Scientist: A lone tyrosine sits among the acidic residues of one helix in our target, Holliday junction resolvase, and a nanobody is modelled against that patch.

The target sequence is MARTRRSAKAAGARFERVVADYLAEELEDDRIDRAPKAGAKDKGDIANVRMGDHKVVIECKDVARMDLPKWTREAQVEAENAGALLGVVVHKRHGVAKPDQQWATMTLGDLTKLLKGHQ

The starting nanobody is EVQLVESGGGLVQAGGSLRLSCAASGFIFKVFTMGWYRQAPGKQRVVVASIARHGETDYANSVKGRFTISRDNAKNTVYLQMNSLKPEDTAVYYCARIRVGDPDDVLSWGQGTQVTVSS

The predicted pose of the binder on its target:
């Protein structure tokens, strides 16, 4: 019962849509949307997320097997590519549909950047 | 302050049509999912239709093919076109601002407009 390439792509796109729309609603910012998938450098899945003047990269994962070390490294590389303060992995909490209840994972070092309150 | 003001309700014979309008203010309309709910006498308020930020719609099975939700972001207005009305469509209809993907999480309600369908 392997998931088809089309079904897996569709599931990822649906999750990205929900994450983008939730963030746009909560931050009241219509520039937040799914990022275009162009070029060799990946800069995250959700465009135009910021904390003040600082970019924040969002990497979305909707897959069965968790891999936090790999995912957080990917998000950090994407943050470097984008010149962002940090990268956050937003990932599907299986069995839970509510967008505000999905997981958001970052390294402790990246959390510390937020707590320092760069204004 | 958030305001949702419904209009267009009334008395109509079975088989007839009505168009409900909901004028929104006090928030950035175009980033939110909007919906129409209804409450028949003695019943719980239930979702009739919803429309996402980018226009994707969803309908209760009882109204599919008869009702059409739409939005005009330039006018901050959401509509419900109701065709082929039946007596069981009699209810107070409410406009709502809702959480993307979660029709049970209503962020704001309108005052409601009565729709009465006579046989």
């Amino acid at each position: 019962m392997a998931r088809t390439r089309r079904s897996a792509k569709a599931a990822g796109a649906r999750f990205e849509r929900v994450v983008a729309d939730y963030l746009a609603e909560e931050l009241e910012d219509d520039r937040i949307d799914r990022a275009p998938k162009a070029g060799a450098k990946d800069k995250g899945d959700i465009a135009n997320v910021r904390m003040g003047d600082h970019k924040v990269v969002i990497e979305c994962k909707d897959v069965a097997r968790m891999d936090l070390p790999k995912w957080t490294r990917e998000a950090q590389v994407e943050a470097e590519n984008a010149g962002a303060l940090l990268g956050v992995v937003v990932h599907k909490r299986h069995g839970v549909a509510k967008p505000d209840q999905q997981w958001a994972t970052m390294t402790l070092g990246d959390l510390t950047k937020l707590l320092k309150g760069h204004q | 302050e958030v305001q949702l003001v419904e209009s267009g309700g009334g008395l109509v014979q079975a088989g007839g049509s009505l168009r409900l309008s909901c004028a929104a203010s006090g928030f950035i309309f175009k980033v939110f999912t909007m919906g129409w709910y209804r409450q028949a006498p003695g019943k719980q308020r239930v979702v009739v239709a919803s429309i996402a930020r980018h226009g994707e719609t969803d309908y209760a099975n009882s109204v599919k093919g008869r009702f059409t939700i739409s939005r005009d972001n330039a006018k901050n207005t959401v509509y419900l076109q109701m065709n082929s009305l039946k007596p069981e469509d009699t209810a107070v209809y409410y406009c709502a601002r809702i959480r993307v993907g979660d029709p049970d999480d209503v962020l704001s309600w309108g005052q409601g407009t009565q729709v009465t369908v006579s046989s």

How do they meet?

Colleague: Every structure and outcome here is a computed prediction, not a measurement. Numbering runs sequentially along each chain, without an antibody scheme. The binder's CDR1 lies against target A24, E25, E28 and D30, while its CDR2 reaches R17, D21 and the loop following the helix. Its CDR3 covers target Y22, E25 and E26 and extends to K98. This design is our reference until a variant improves on it.

Scientist: What happens with binder mutations I to K at position 28, T to S at 33, I to L at 98 and V to T at 100?

Colleague: The variant is predicted to bind far more weakly. In the reference, I28 rests on target E28, and V100 on D21, Y22 and E25. The variant has no reliable pose, so its contacts are unknown and no single mutation can be blamed.

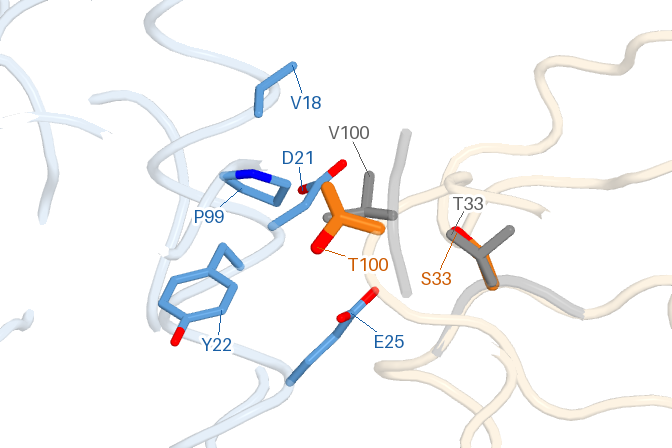
V to T at 100 and T to S at 33, overlaid on the reference pose near target Y22 and E25, with old side chains gray, new ones orange and target residues blue. Dashes in these pictures mark polar contacts in a single prediction; the text follows the consensus of the predictions, so the two can differ.

Scientist: And I to K at position 28 and T to S at 33, with A to D at 52 and V to A at 106?

Colleague: Again it is predicted to bind much more weakly, with no dependable placement. Binder A52 and V106 have no steady target contacts to lose. Both variants share K28 and S33, but neither isolates them.

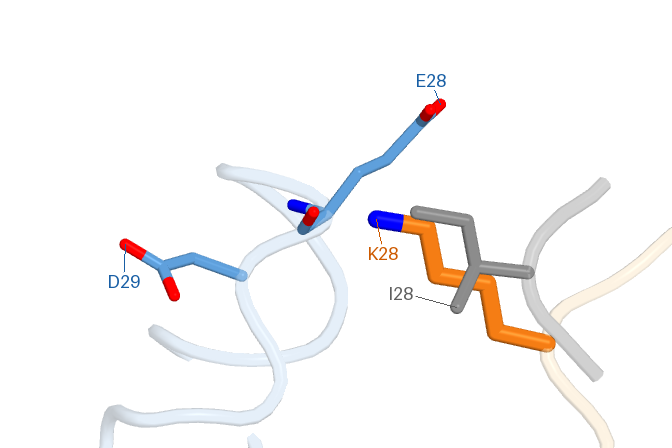
I to K at 28, beside target E28 and D29.

Scientist: What about R to L at position 53, R to K at 97, D to G at 102 and D to A at 105?

Colleague: Predicted binding is far weaker, and the pose is uncertain. In the reference, binder R53 forms a salt bridge with target D21, and binder D102 with target K98. Neither leucine nor glycine can pair charges, which may contribute.

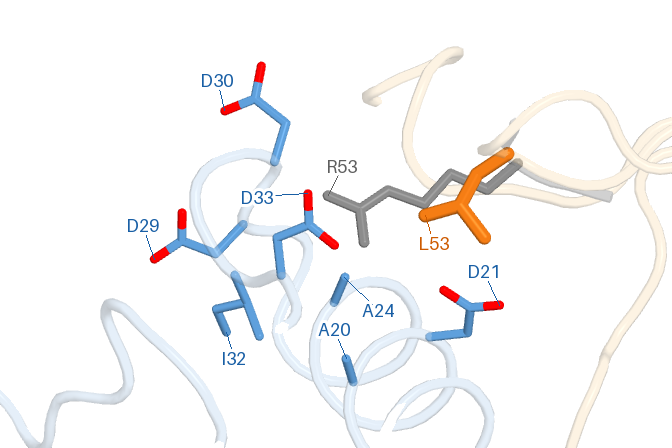
R to L at 53, near target D21, D30 and I32.

Scientist: What does V to S at position 100 do alone?

Colleague: It is predicted to bind more weakly. Serine keeps the backbone hydrogen bond to target E25 and still touches D21, but loses valine's packing against Y22 and E25. Binder V31 and H54 also lose some packing, so a looser fit probably explains it.

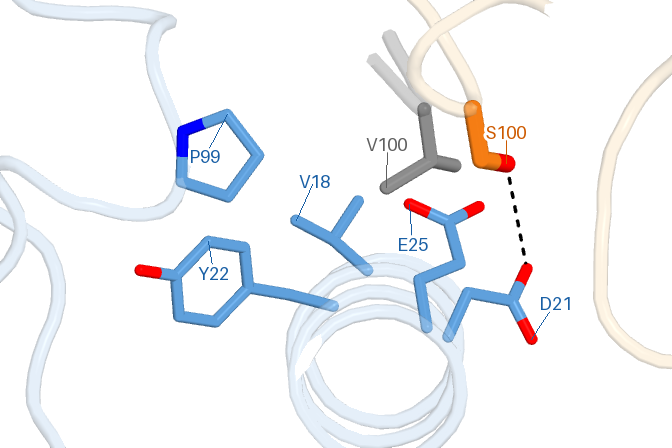
V to S at 100, near target D21, Y22 and E25.

Scientist: Take F to V at position 32, I to A at 98, V to T at 100 and D to G at 102.

Colleague: That variant is expected to bind far more weakly, and it cannot be placed reliably. It shrinks binder F32, which leans on target E25, and removes the charge paired with target K98. The separate costs are unknown.

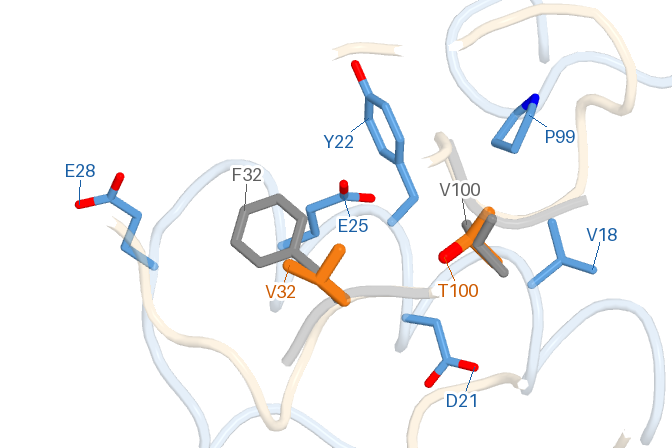
V to T at 100 and F to V at 32, near target Y22, E25 and E28.

Scientist: How about just R to K at position 53, in CDR2?

Colleague: Much weaker binding is predicted, without a trustworthy pose. Arginine pairs with target D21 while hydrogen bonding to the backbone of D30 and I32. Lysine keeps the charge but lacks the broad guanidinium group, suggesting that this spot needs several hydrogen bond donors spread apart.

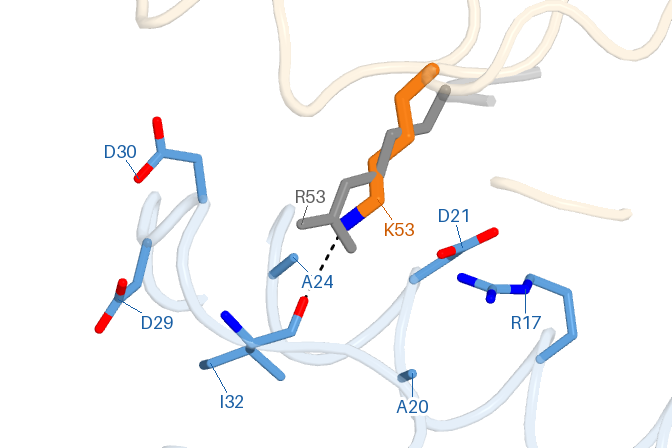
R to K at 53, near target D21, D30 and I32.

Scientist: And F to R at position 32, in CDR1?

Colleague: It is predicted to bind about as tightly, so the reference stays. Arginine retains the packing on target E25, bonds to its backbone and adds salt bridges to E25 and E26. However, binder R99 loses its bridge to E25, and binder D102 its bridge to K98. The gains and losses seem to cancel, perhaps because two arginines compete for one glutamate.

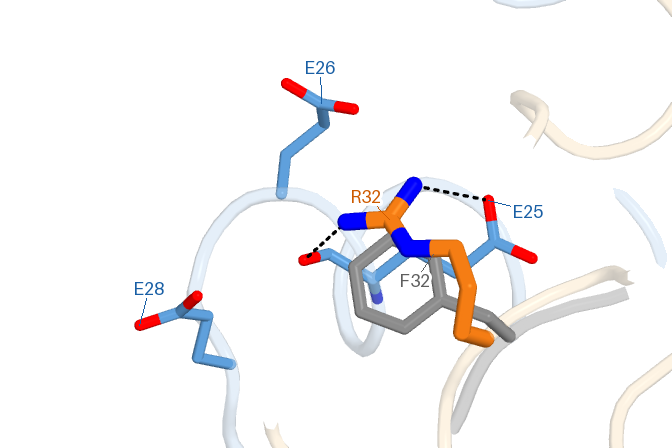
F to R at 32, beside target E25 and E26.

Scientist: What comes of R to Y at position 99, in CDR3?

Colleague: Predicted binding weakens sharply, and no clear pose emerges. Arginine lies against target Y22, E26 and P99 and forms salt bridges with E25 and E26. Tyrosine offers packing surface but no positive charge, a likely handicap beside two glutamates.

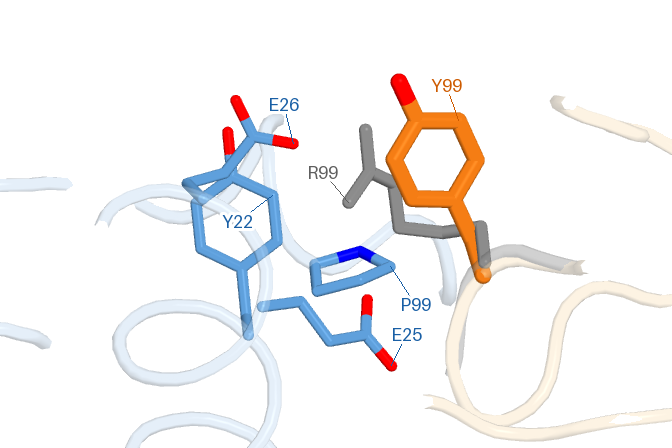
R to Y at 99, overlaid on the reference pose near target Y22, E25 and E26.

Scientist: Suppose we combine F to H at position 32, R to M at 53, H to R at 54 and I to K at 98?

Colleague: The combination is predicted to bind far more weakly, with its placement unresolved. Methionine cannot reproduce binder R53's polar contacts, and H54's hydrogen bonds to target R17 and D33 are also at risk. Any of the four could contribute.

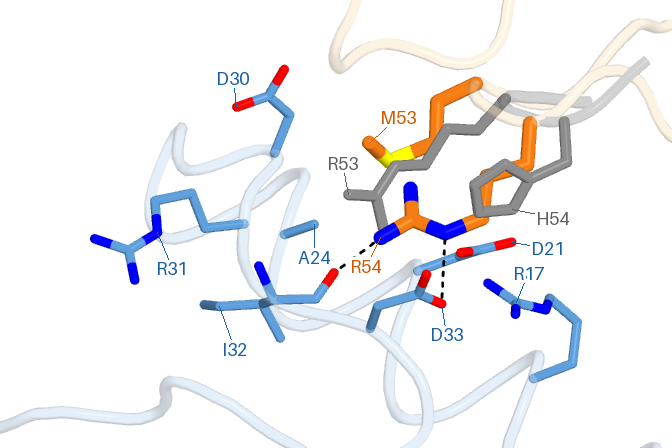
R to M at 53 and H to R at 54, near target R17, D21 and D33.

Scientist: What about I to L at position 28, A to S at 52, I to L at 98 and V to S at 100?

Colleague: This variant is predicted to bind more tightly and becomes the reference, carrying all four forward. Binder L28 still rests on target E28, S52 makes no steady contact, and L98 only grazes E25. S100 keeps the backbone bond to E25 without valine's packing. Binder V31 gains contact with target E25, R53 trades its bond to D30's backbone for a salt bridge with D33, and H54 lets go of R17. These shifts don't clearly explain the gain. Since S100 alone is unfavorable, context appears to matter.

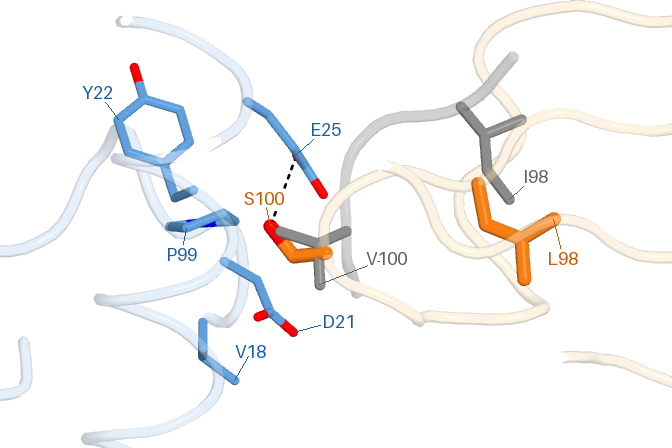
V to S at 100 and I to L at 98, near target D21, Y22 and E25.

Scientist: From there, consider V to H at position 31, R to N at 53, L to Y at 98 and S to H at 100.

Colleague: It is expected to bind much more weakly, and has no credible pose. Asparagine is short and neutral where binder R53 bridges target D21 and D33. The other three mutations add bulk and might crowd the helix.

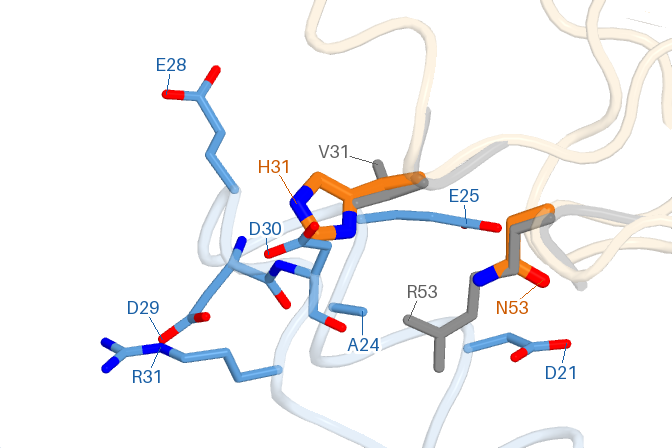
R to N at 53 and V to H at 31, overlaid on the reference pose near target D21, A24 and D30.

Scientist: And H to Y at position 54 by itself?

Colleague: Far weaker binding is predicted. Histidine hydrogen bonds to target D33, and the longer tyrosine may not fit that geometry, though the variant's pose is too uncertain to tell.

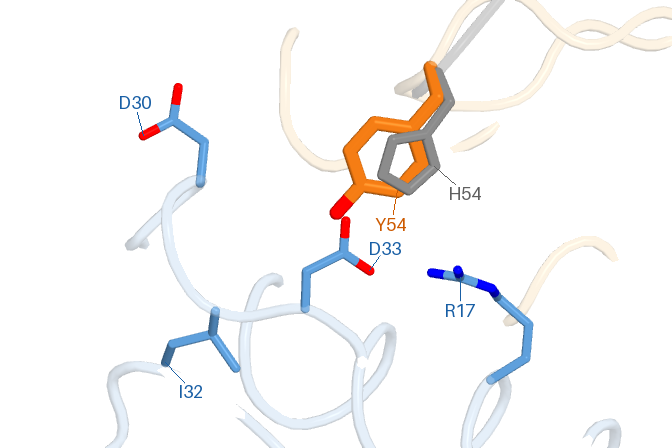
H to Y at 54, overlaid on the reference pose near target R17 and D33.

Scientist: What does D to L at position 105, in CDR3, do?

Colleague: The variant is predicted to bind far more tightly, making it the new reference. Aspartate forms a salt bridge with target K98 in the preceding design, whereas leucine packs against that lysine, whose side chain is largely hydrocarbon. Binder R99 also picks up packing on target Y22 and E26 and a bridge to E25, contacts seen in the starting design too. Exposed salt bridges often contribute little, and leucine may seat the whole loop better.

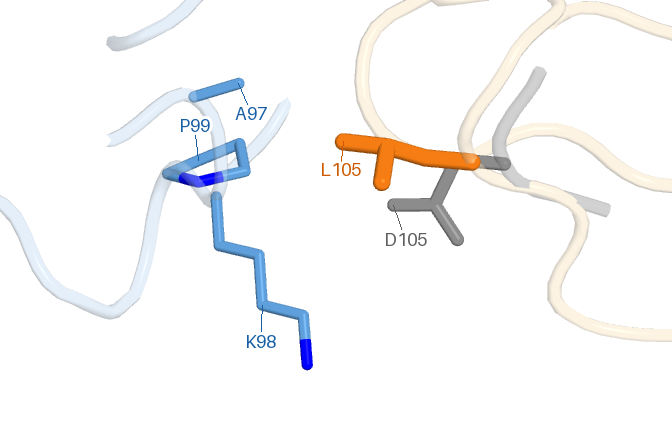
D to L at 105, beside target A97, K98 and P99.

Scientist: What about reversing an earlier mutation, with S to V at position 100?

Colleague: That is predicted to bind more weakly, so serine stays. In this reference, serine touches target V18 and hydrogen bonds to the backbone of V18 and Y22. Valine restores packing on D21, Y22 and E25 but has no hydroxyl. Binder R53 and H54 also lose target D33, despite new contacts from L28 and R53 nearby. The better residue at 100 thus seems to depend on how the surrounding loops sit.

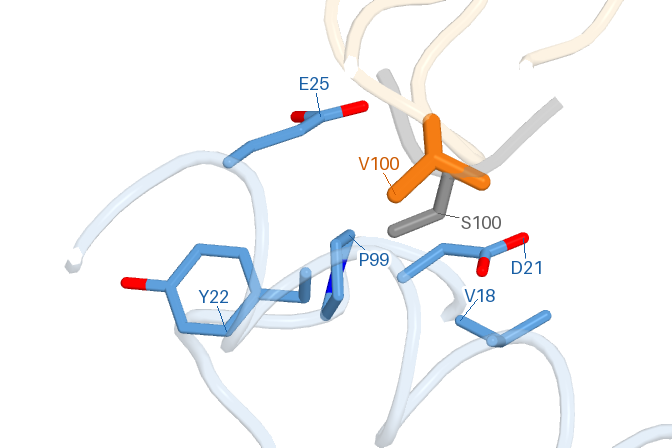
S to V at 100, near target V18, Y22 and E25.

Scientist: How about L to K at position 28, V to S at 31, F to Y at 32 and R to S at 99?

Colleague: Predicted binding is much weaker, with no settled pose. Serine cannot replace binder R99's bridges to target E25 and E26, but three CDR1 packing residues change too, so the cause may be shared.

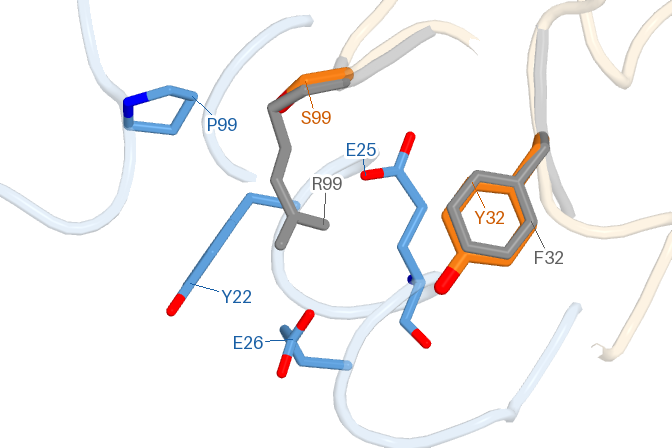
R to S at 99 and F to Y at 32, overlaid on the reference pose near target Y22, E25 and E26.

Scientist: And L to H at position 28, V to Y at 31, R to H at 99 and S to Y at 100?

Colleague: This one is also predicted to bind far more weakly, and its contacts cannot be assigned. Histidine is shorter than arginine and mostly neutral, while the tyrosines may be too large where binder V31 and S100 meet the target helix.

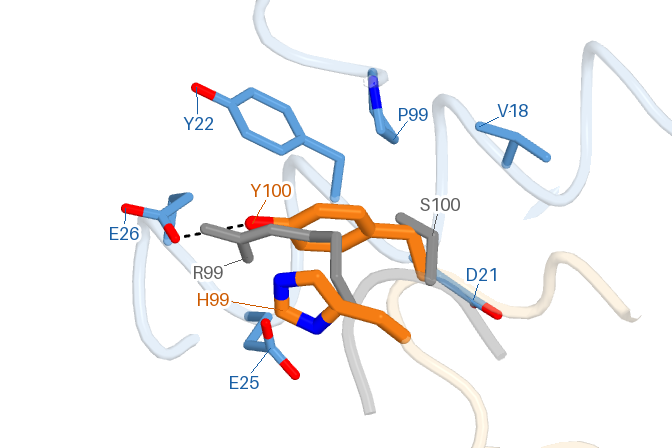
S to Y at 100 and R to H at 99, near target V18, Y22 and E26.

Scientist: What of V to N at position 31, F to N at 32, R to Y at 53 and H to E at 54?

Colleague: Expected binding drops steeply, and the placement is unreliable. CDR1 loses two hydrophobic side chains, while CDR2 loses a positive charge and gains a negative one near target D33. Repulsion is plausible, though not isolated.

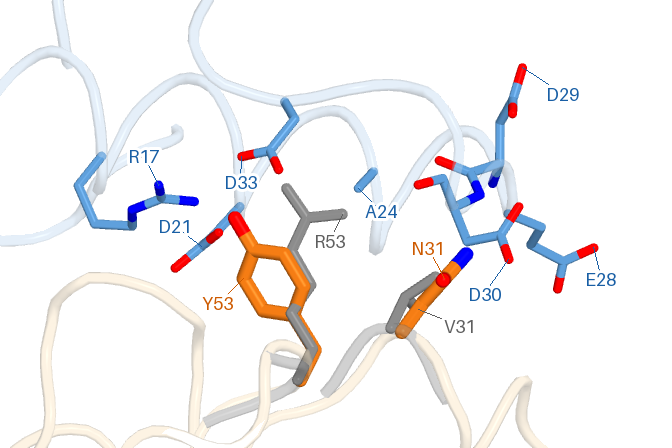
R to Y at 53 and V to N at 31, overlaid on the reference pose near target D21, A24 and D33.

Scientist: Which design comes out best?

Colleague: The one with I to L at position 28, A to S at 52, I to L at 98, V to S at 100 and D to L at 105. It is predicted to bind far more tightly than the start, with a confidently modelled interface.

Its sequence is EVQLVESGGGLVQAGGSLRLSCAASGFLFKVFTMGWYRQAPGKQRVVVASISRHGETDYANSVKGRFTISRDNAKNTVYLQMNSLKPEDTAVYYCARLRSGDPDLVLSWGQGTQVTVSS

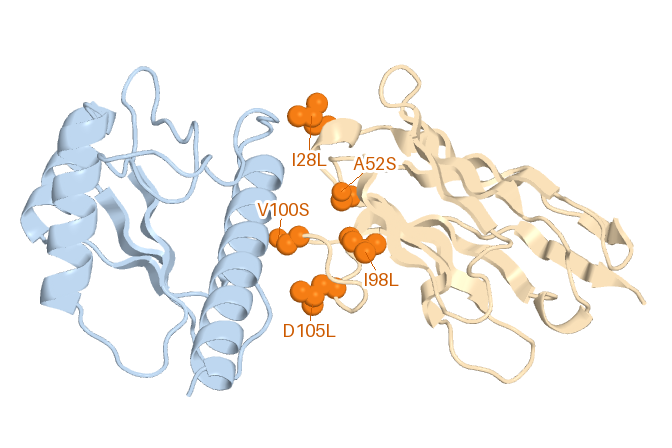
The whole final complex, with the target pale blue, the binder pale orange and side chains that differ from the start as orange spheres.

Scientist: So what does this target want from a binder?

Colleague: The predictions favor arginine at binder position 53 for target D21 and D33, arginine at 99 for E25 and E26, and histidine at 54 for D33. They favor leucine at 105 against target K98 and, in this background, a small hydroxyl side chain at 100. Binder L28, V31 and F32 supply hydrophobic packing and K30 pairs with target D30, though their individual worth is less clear, and 32 tolerates arginine. The predictions argue against lysine at 53, tyrosine at 54 or 99, and assuming that another salt bridge will help simply because the site is acidic.